The target is a possible MarR family transcriptional regulator from Rhodococcus.

Target sequence: MERDIRLALAVRDLVLAVERYRGHAARGHLRIGVTETVALGHLYVNGPLTASELAAELTITSASATELVDRIEQAGYARRVPHPTDRRKRLISLSDHGRDEFSRIYGELGEMLGEVYHPMPPADQRLIDQFITEASAAINNRVRADAKPQTSRRALDDKTTA

Starting nanobody, numbered sequentially along the chain: QVQLVESGGGLVQAGGSLRLSCAASGRDSYKLSIGWFRQAPGKEREIVGAISPGAALIYYADSVRGRVTISRDYAQNTVYLQMNSLKPEDTAVYYCAAMSGYLYWWLQEIESYDYWGQGTQVTVSS

In silico complex, binder last:
């Protein structure tokens, strides 16, 4: 119990450090807020998303997501593009400028993490890789399972059992 | 549901170039990560490279690093593998594969990929 809480708090500290750096870099150069920064991060990682999908990622209303998309598009970091299979829908995509800026931010973060990671022996690197992958998958699978509104759980094991 | 079709394989001389295409179809298929794999005769299927849905993360295996480029065309829902400076050891059947998910570490693991194409033969003559 206490050992598990210490681990969770250690992970929290790392997540906060990453978030603090990302926000510092984005705010200082991009002059956007926290919500916009998180949204652009989802677009960077997940690729183009509908406004509804973005709202779900951010746990905000569809109306709030529409306003957010308007702000990041007006700021020049994203744009609406046609949906390839449903002409009534639009995908929100990073602009080239937005992609370049987020590549720089994550590139710099990766360099900082690499200063700690790359000197480690390959076996230790593999253990760290395994922990991050399995822990992330376990948490994401649990969140998906708990969020099911239907009568049956989603396939909780899609990625963790493969 | 999700379908992947590779094309662009063929016979090419050593030192030549070839571009493979992976056309994806099916609902939400552009939200998938795409990996390129190859299997030479008598060998296990191995990763060549992979690209995340946003193209933010691109992985290349050490055996091909510097000689290949992966890119996405969202309008055509197609992922390309441009191979240059081809060697006889690149001879293999090349497969594209897709996974739902965005975890960087899973891009490199063959077990993460749920959908597979039929494969396209690449033959590099000496």
């Amino acid at each position: 119990m206490e050992r598990d809480i210490r681990l969770a708090l250690a992970v929290r500290d790392l997540v906060l450090a990453v978030e603090r750096y990302r926000g510092h870099a984005a705010r200082g150069h991009l002059r956007i807020g926290v919500t916009e920064t998180v949204a652009l991060g989802h677009l960077y990682v997940n690729g183009p998303l509908t406004a509804s999908e973005l709202a779900a990622e951010l746990t905000i209303t569809s109306a709030s997501a529409t306003e957010l998309v308007d702000r990041i598009e007006q700021a020049g970091y994203a744009r609406r593009v046609p949906h390839p299979t449903d002409r009534r829908k639009r995908l929100i995509s990073l602009s080239d400028h937005g992609r370049d800026e987020f590549s720089r931010i994550y590139g710099e973060l990766g360099e900082m993490l690499g200063e700690v990671y790359h000197p480690m022996p390959p076996a230790d690197q593999r253990l760290i890789d395994q922990f991050i992958t399995e822990a992330s998958a376990a948490i994401n699978n649990r969140v998906r399972a708990d969020a099911k509104p239907q009568t049956s759980r989603r396939a909780l094991d899609d990625k963790t059992t493969a | 549901q999700v379908q992947l079709v590779e094309s662009g394989g063929g016979l090419v001389q050593a030192g030549g170039s070839l571009r493979l295409s992976c056309a994806a179809s099916g609902r939400d298929s552009y939200k998938l990560s795409i990996g390129w794999f190859r299997q030479a005769p008598g060998k296990e299927r191995e990763i060549v490279g992979a690209i995340s849905p946003g193209a933010a993360l691109i992985y290349y295996a050490d055996s091909v690093r510097g000689r290949v480029t992966i890119s996405r065309d969202y309008a055509q829902n197609t992922v390309y593998l441009q191979m240059n400076s081809l060697k006889p050891e690149d001879t293999a059947v090349y497969y594209c594969a897709a996974m739902s998910g965005y975890l960087y570490w899973w891009l490199q693991e063959i077990e993460s990929y749920d959908y597979w194409g039929q494969g396209t033969q690449v033959t590099v003559s000496s």

Every structure and outcome here is computed, and no binding has been measured.

## Step 1

The binder's G54, in CDR2, makes backbone hydrogen bonds with target V45 and R99. How does G to V at position 54 affect target engagement?

Prediction: Probably weaker engagement. No reliable pose emerges, perhaps because a branched side chain crowds the close backbone approach.

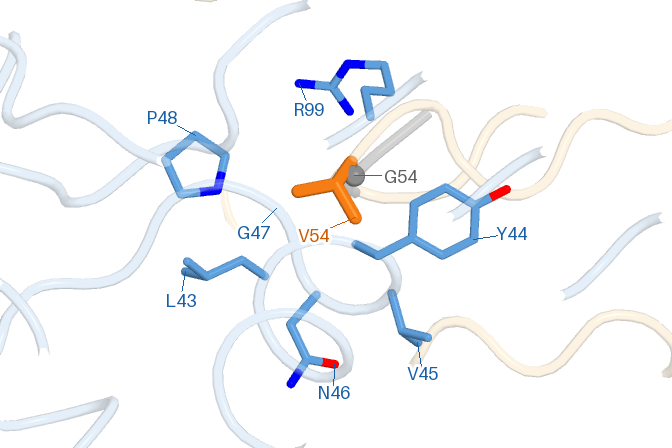
G to V at position 54 near target V45 and R99, with the old side chain gray, the new one orange and target residues blue. Each close-up shows one of several predicted models, with close polar atoms joined by dashes; the description keeps to bonds found in a majority of the models.

## Step 2

The same glycine bonds to target V45 and R99. Keep, cut or indifferent: G to Y at position 54?

Prediction: Cut; modelled binding worsens. The binder's placement becomes uncertain, suggesting there is no room for a ring.

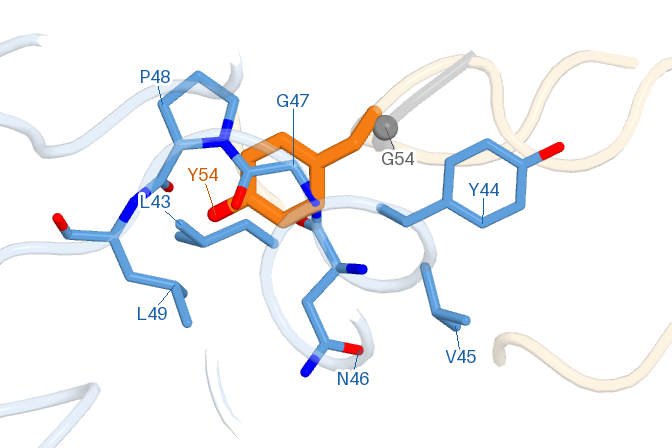
G to Y at position 54, with target residues L43 through L49.

## Step 3

The binder's W106, in CDR3, rests against target T133 and A137. Is W to D at position 106 cause for worry?

Prediction: No, it seems to leave binding about the same, and the starting design stays. Aspartate finds no lasting partner, but the pose shifts and binder N77 meets target P84, possibly compensating.

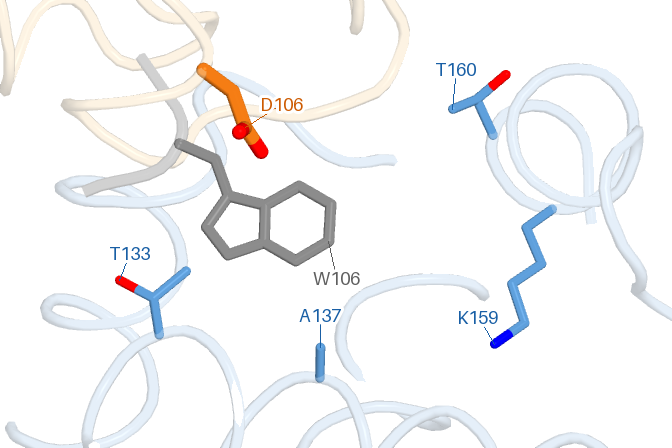
W to D at position 106, with target T133 and A137.

## Step 4

The binder's K31, in CDR1, forms a salt bridge with target E53. Does binding fall with T to replace it, K to T at position 31?

Prediction: Yes, it is expected to drop. No dependable pose results; short, neutral threonine probably gives up the bridge and offers little in return.

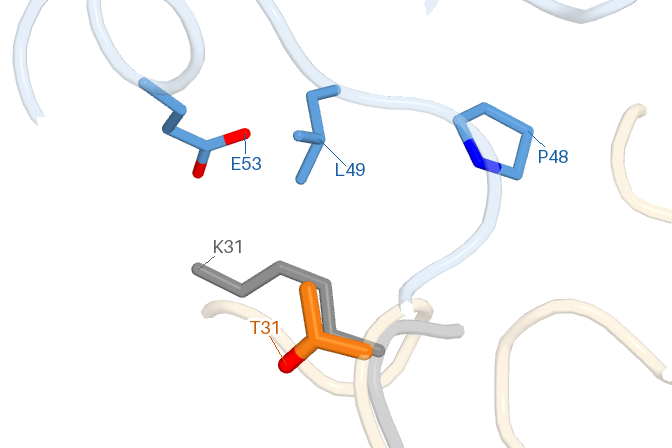
K to T at position 31, with target P48, L49 and E53.

## Step 5

The binder's P53, in CDR2, lies against target N46. What would you expect from P to K at position 53?

Prediction: Expect stronger binding, probably; this becomes the current lead. Lysine keeps the packing and adds a hydrogen bond to N46, a plausible source of the gain. Binder Y102 also gains target A137, while binder W105 leaves target D129 and I132.

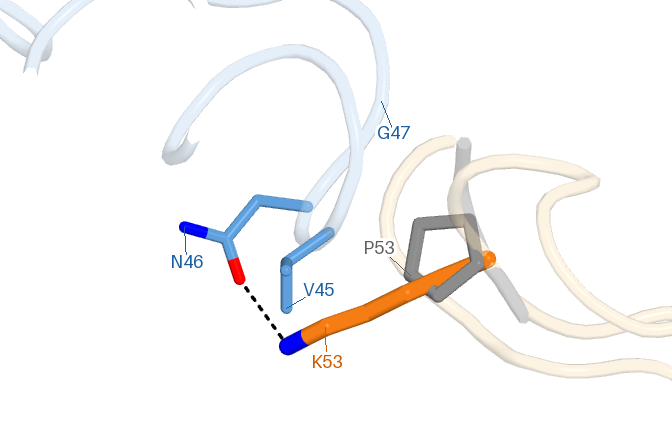
P to K at position 53, with target V45, N46 and G47.

## Step 6

In the current lead, K31 still pairs with target E53. Is K to W at position 31 stronger, weaker or no change?

Prediction: A weaker binder in the model, so K31 stays. Tryptophan covers target P48, P84 and L91, but the pose moves. Losing both the salt bridge and binder K53's hydrogen bond to target N46 may outweigh the new packing.

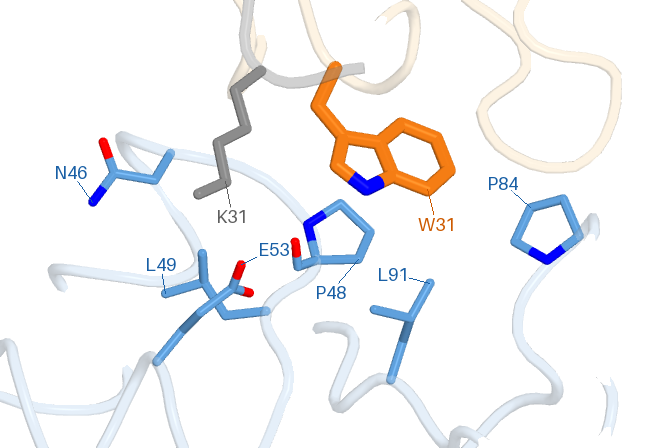
K to W at position 31, with target P48, E53, P84 and L91.

## Step 7

The binder's K53 touches and hydrogen bonds to target N46. What does K to L at position 53 do to engagement?

Prediction: Probably much weaker engagement. The complex has no trustworthy pose. Leucine cannot make that bond, though neither could the original proline, so shape may matter too.

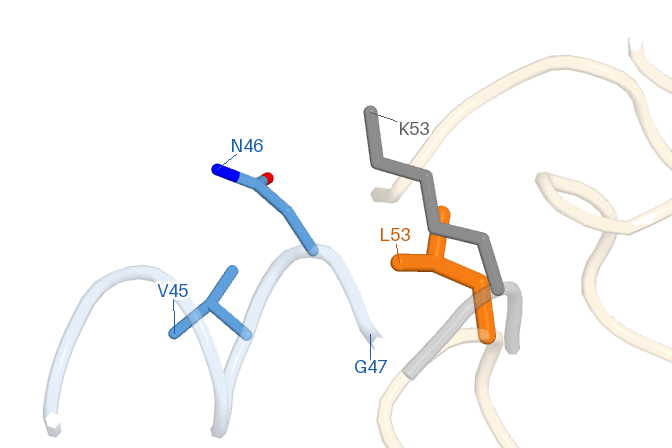
K to L at position 53, with target V45, N46 and G47.

## Step 8

The binder's G54 bonds to target R99 through its backbone. What is your call on G to A at position 54?

Prediction: Cut; computed binding worsens sharply, with no settled pose. Even a methyl group seems too much, whether through crowding or lost backbone freedom.

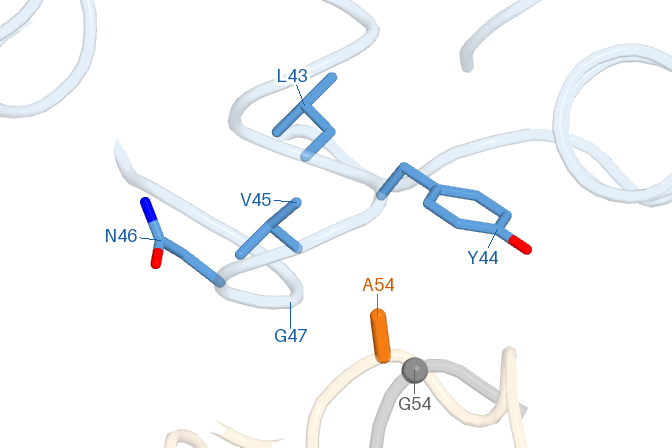
G to A at position 54, with target residues L43 through G47.

## Step 9

The binder's K31 holds its salt bridge to target E53. Should K to F at position 31 be a concern?

Prediction: Yes, binding is predicted to worsen. Phenylalanine reaches target L91, but in the shifted pose binder Y30 loses both L91 and its hydrogen bond to target E53. New packing elsewhere apparently fails to repay the lost polar links.

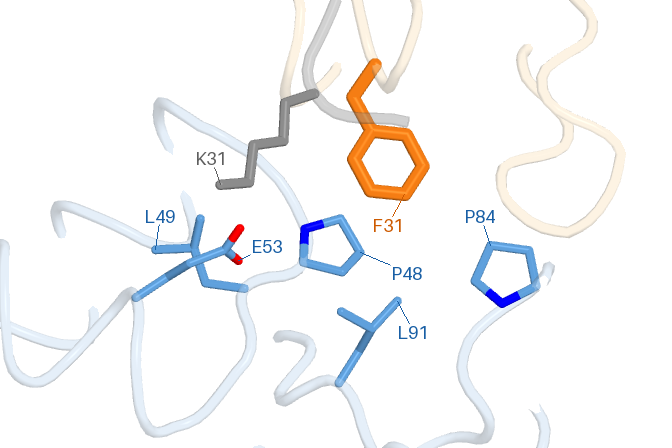
K to F at position 31, with target P48, E53 and L91.

## Step 10

The binder's K53 hydrogen bonds to target N46. Does binding go down with K to Y at position 53?

Prediction: Yes, it is expected to fall steeply. No convincing pose remains; a rigid ring probably cannot fit where flexible lysine does.

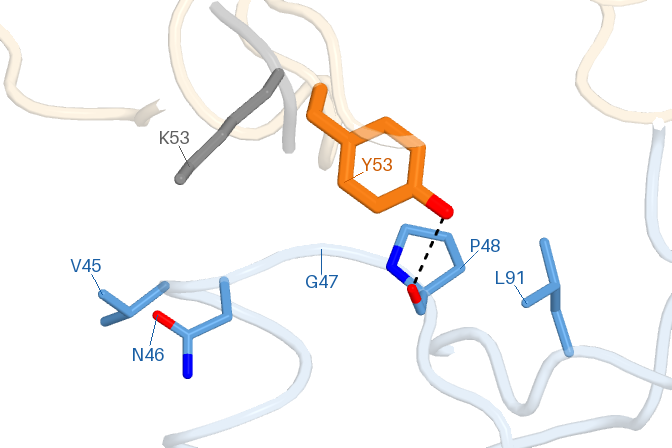
K to Y at position 53, with target N46, G47 and P48.

## Step 11

The binder's Y102, in CDR3, sits against target A137 and N140. What would you expect from Y to L at position 102?

Prediction: Expect roughly unchanged binding; the current lead stands. Leucine only grazes N140, which suggests the ring's packing contributes little.

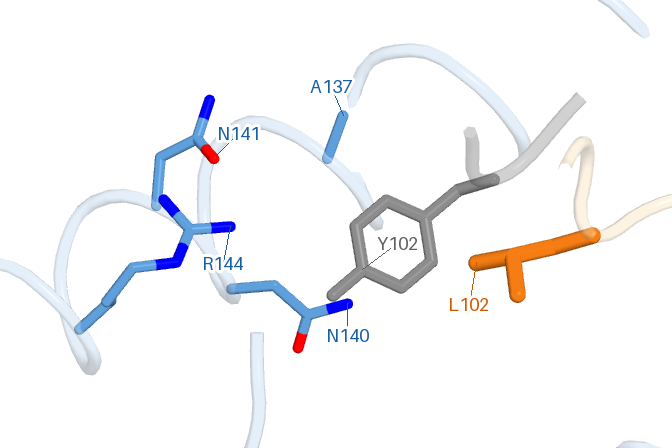
Y to L at position 102, with target A137 and N140.

## Step 12

Binder Y102 again starts against target A137 and N140. Which bin fits Y to E at position 102: stronger, weaker or no change?

Prediction: A stronger binder in the model, and the new current lead. Glutamate forms a salt bridge with R144 on a target helix. Since leucine brings no gain, the charge pairing is the likely reason.

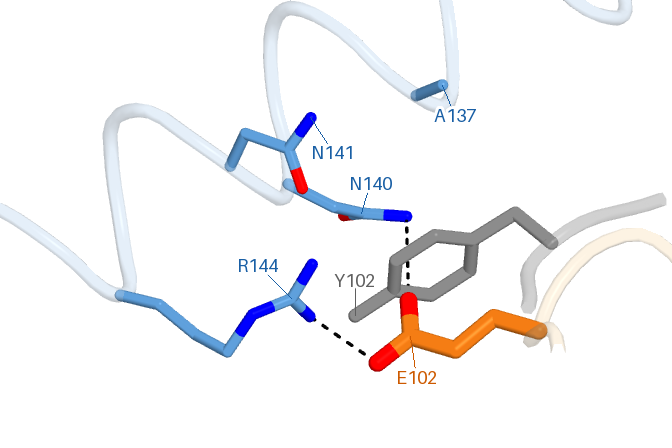
Y to E at position 102, with target N140 and R144.

## Step 13

The binder's L103, in CDR3, contacts target T133. How does L to F at position 103 affect engagement?

Prediction: Probably little change in engagement, so L103 stays. Phenylalanine leans on target N140 instead, apparently an even trade.

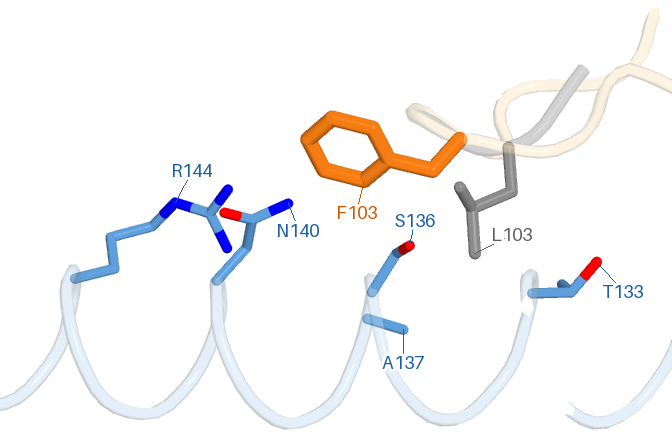
L to F at position 103, with target T133 and N140.

## Step 14

The binder's K53 still packs and hydrogen bonds with target N46. Keep, cut or indifferent: K to N at position 53?

Prediction: Cut; modelled binding worsens. Asparagine touches N46 but loses the hydrogen bond, perhaps because it lacks lysine's reach.

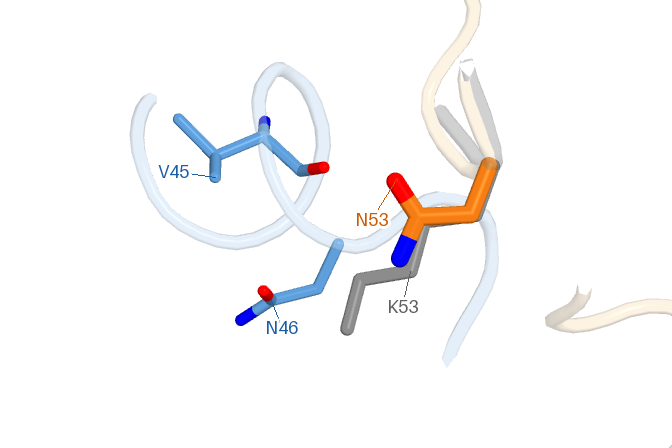
K to N at position 53, with target V45 and N46.

## Step 15

The binder's W106 now lies against target D129. Is W to E at position 106 cause for worry?

Prediction: Yes, binding is predicted to weaken. The pose shifts as the new glutamate takes target R144 from binder E102, and binder W105 leaves target V45. The second acid seems merely to relocate a bridge while sacrificing packing.

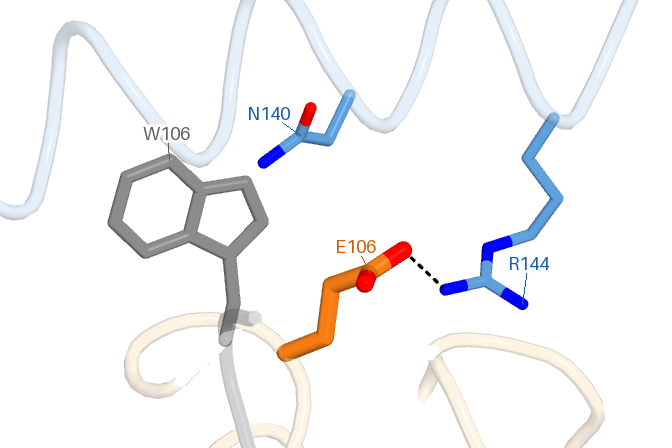
W to E at position 106, with target N140 and R144.

## Step 16

The binder's G54 lightly brushes target L43 through G47, and R99. Does binding go down with G to R at position 54?

Prediction: Yes, it is expected to drop sharply. The binder finds no clear placement, consistent with a site that lacks room for any side chain.

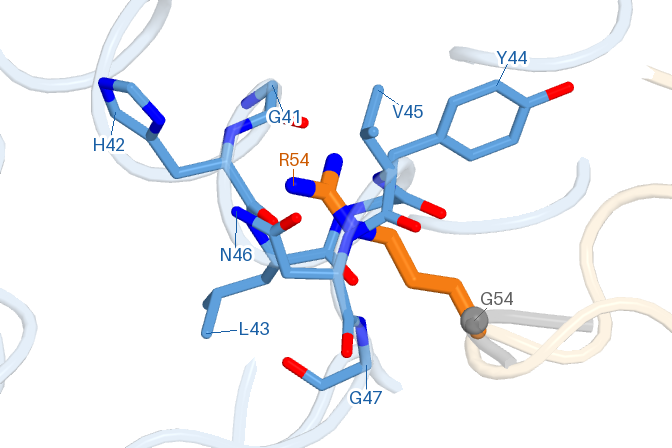
G to R at position 54, with target residues G41 through G47.

## Step 17

The current lead carries K53 and E102, and its K31 pairs with target E53. What would you expect from K to W at position 31 here?

Prediction: Expect much stronger binding, probably; this becomes the current lead. Tryptophan covers target G47, P48, P84 and L91, and hydrogen bonds to the P48 backbone. Binder Y74 gains target G47, while binder Y30 loses target L91. The only sequence difference from step 6 is binder E102, whose salt bridge may steady the pose so the ring can seat.

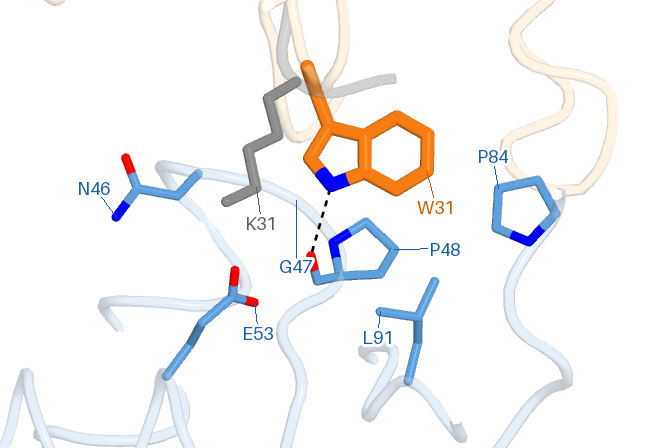
K to W at position 31, with target G47, P48, P84 and L91.

## Step 18

The binder's A56, in CDR2, rests on target Y44. Is A to V at position 56 stronger, weaker or no change?

Prediction: A much weaker binder in the model, so A56 stays. Valine still touches Y44, and the contacts do not explain the loss.

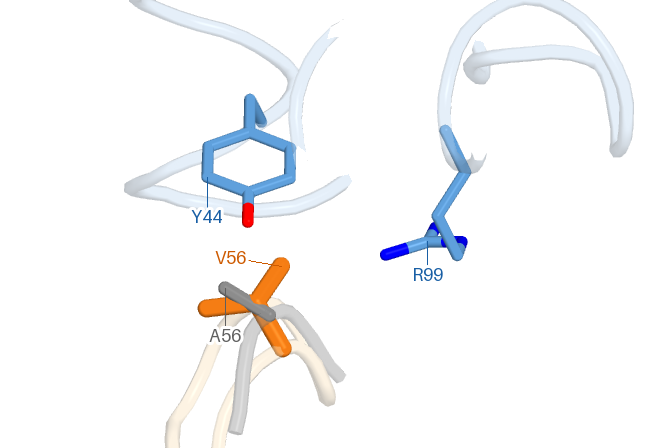
A to V at position 56, with target Y44 and R99.

## What this target wants

The best design comes from step 17 and carries three replacements: P to K at position 53, Y to E at position 102 and K to W at position 31. Its interface is confidently modelled, and its predicted binding far exceeds that of the start.

Final sequence: QVQLVESGGGLVQAGGSLRLSCAASGRDSYWLSIGWFRQAPGKEREIVGAISKGAALIYYADSVRGRVTISRDYAQNTVYLQMNSLKPEDTAVYYCAAMSGELYWWLQEIESYDYWGQGTQVTVSS

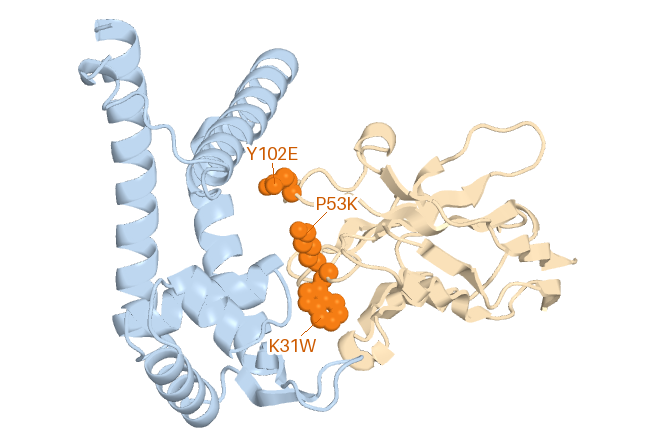
The final complex, with the target pale blue, the binder pale orange and the changed side chains as orange spheres.

The predictions favor tryptophan at binder position 31, covering the largely nonpolar patch of target P48, P84 and L91, but only alongside glutamate at 102, which pairs with target R144. Binder Y30 and framework Y74 flank that patch, while CDR3 residues 103 to 106 meet target V45, D129 and T133.

In CDR2, they favor glycine at 54 for backbone bonds to target V45 and R99, small alanine at 56 against target Y44, and long, flexible lysine at 53 against target N46, although its hydrogen bond is not evident in the final model.

They argue against any side chain tried at 54, valine at 56, leucine, tyrosine or asparagine at 53, and a glutamate at 106 competing for target R144.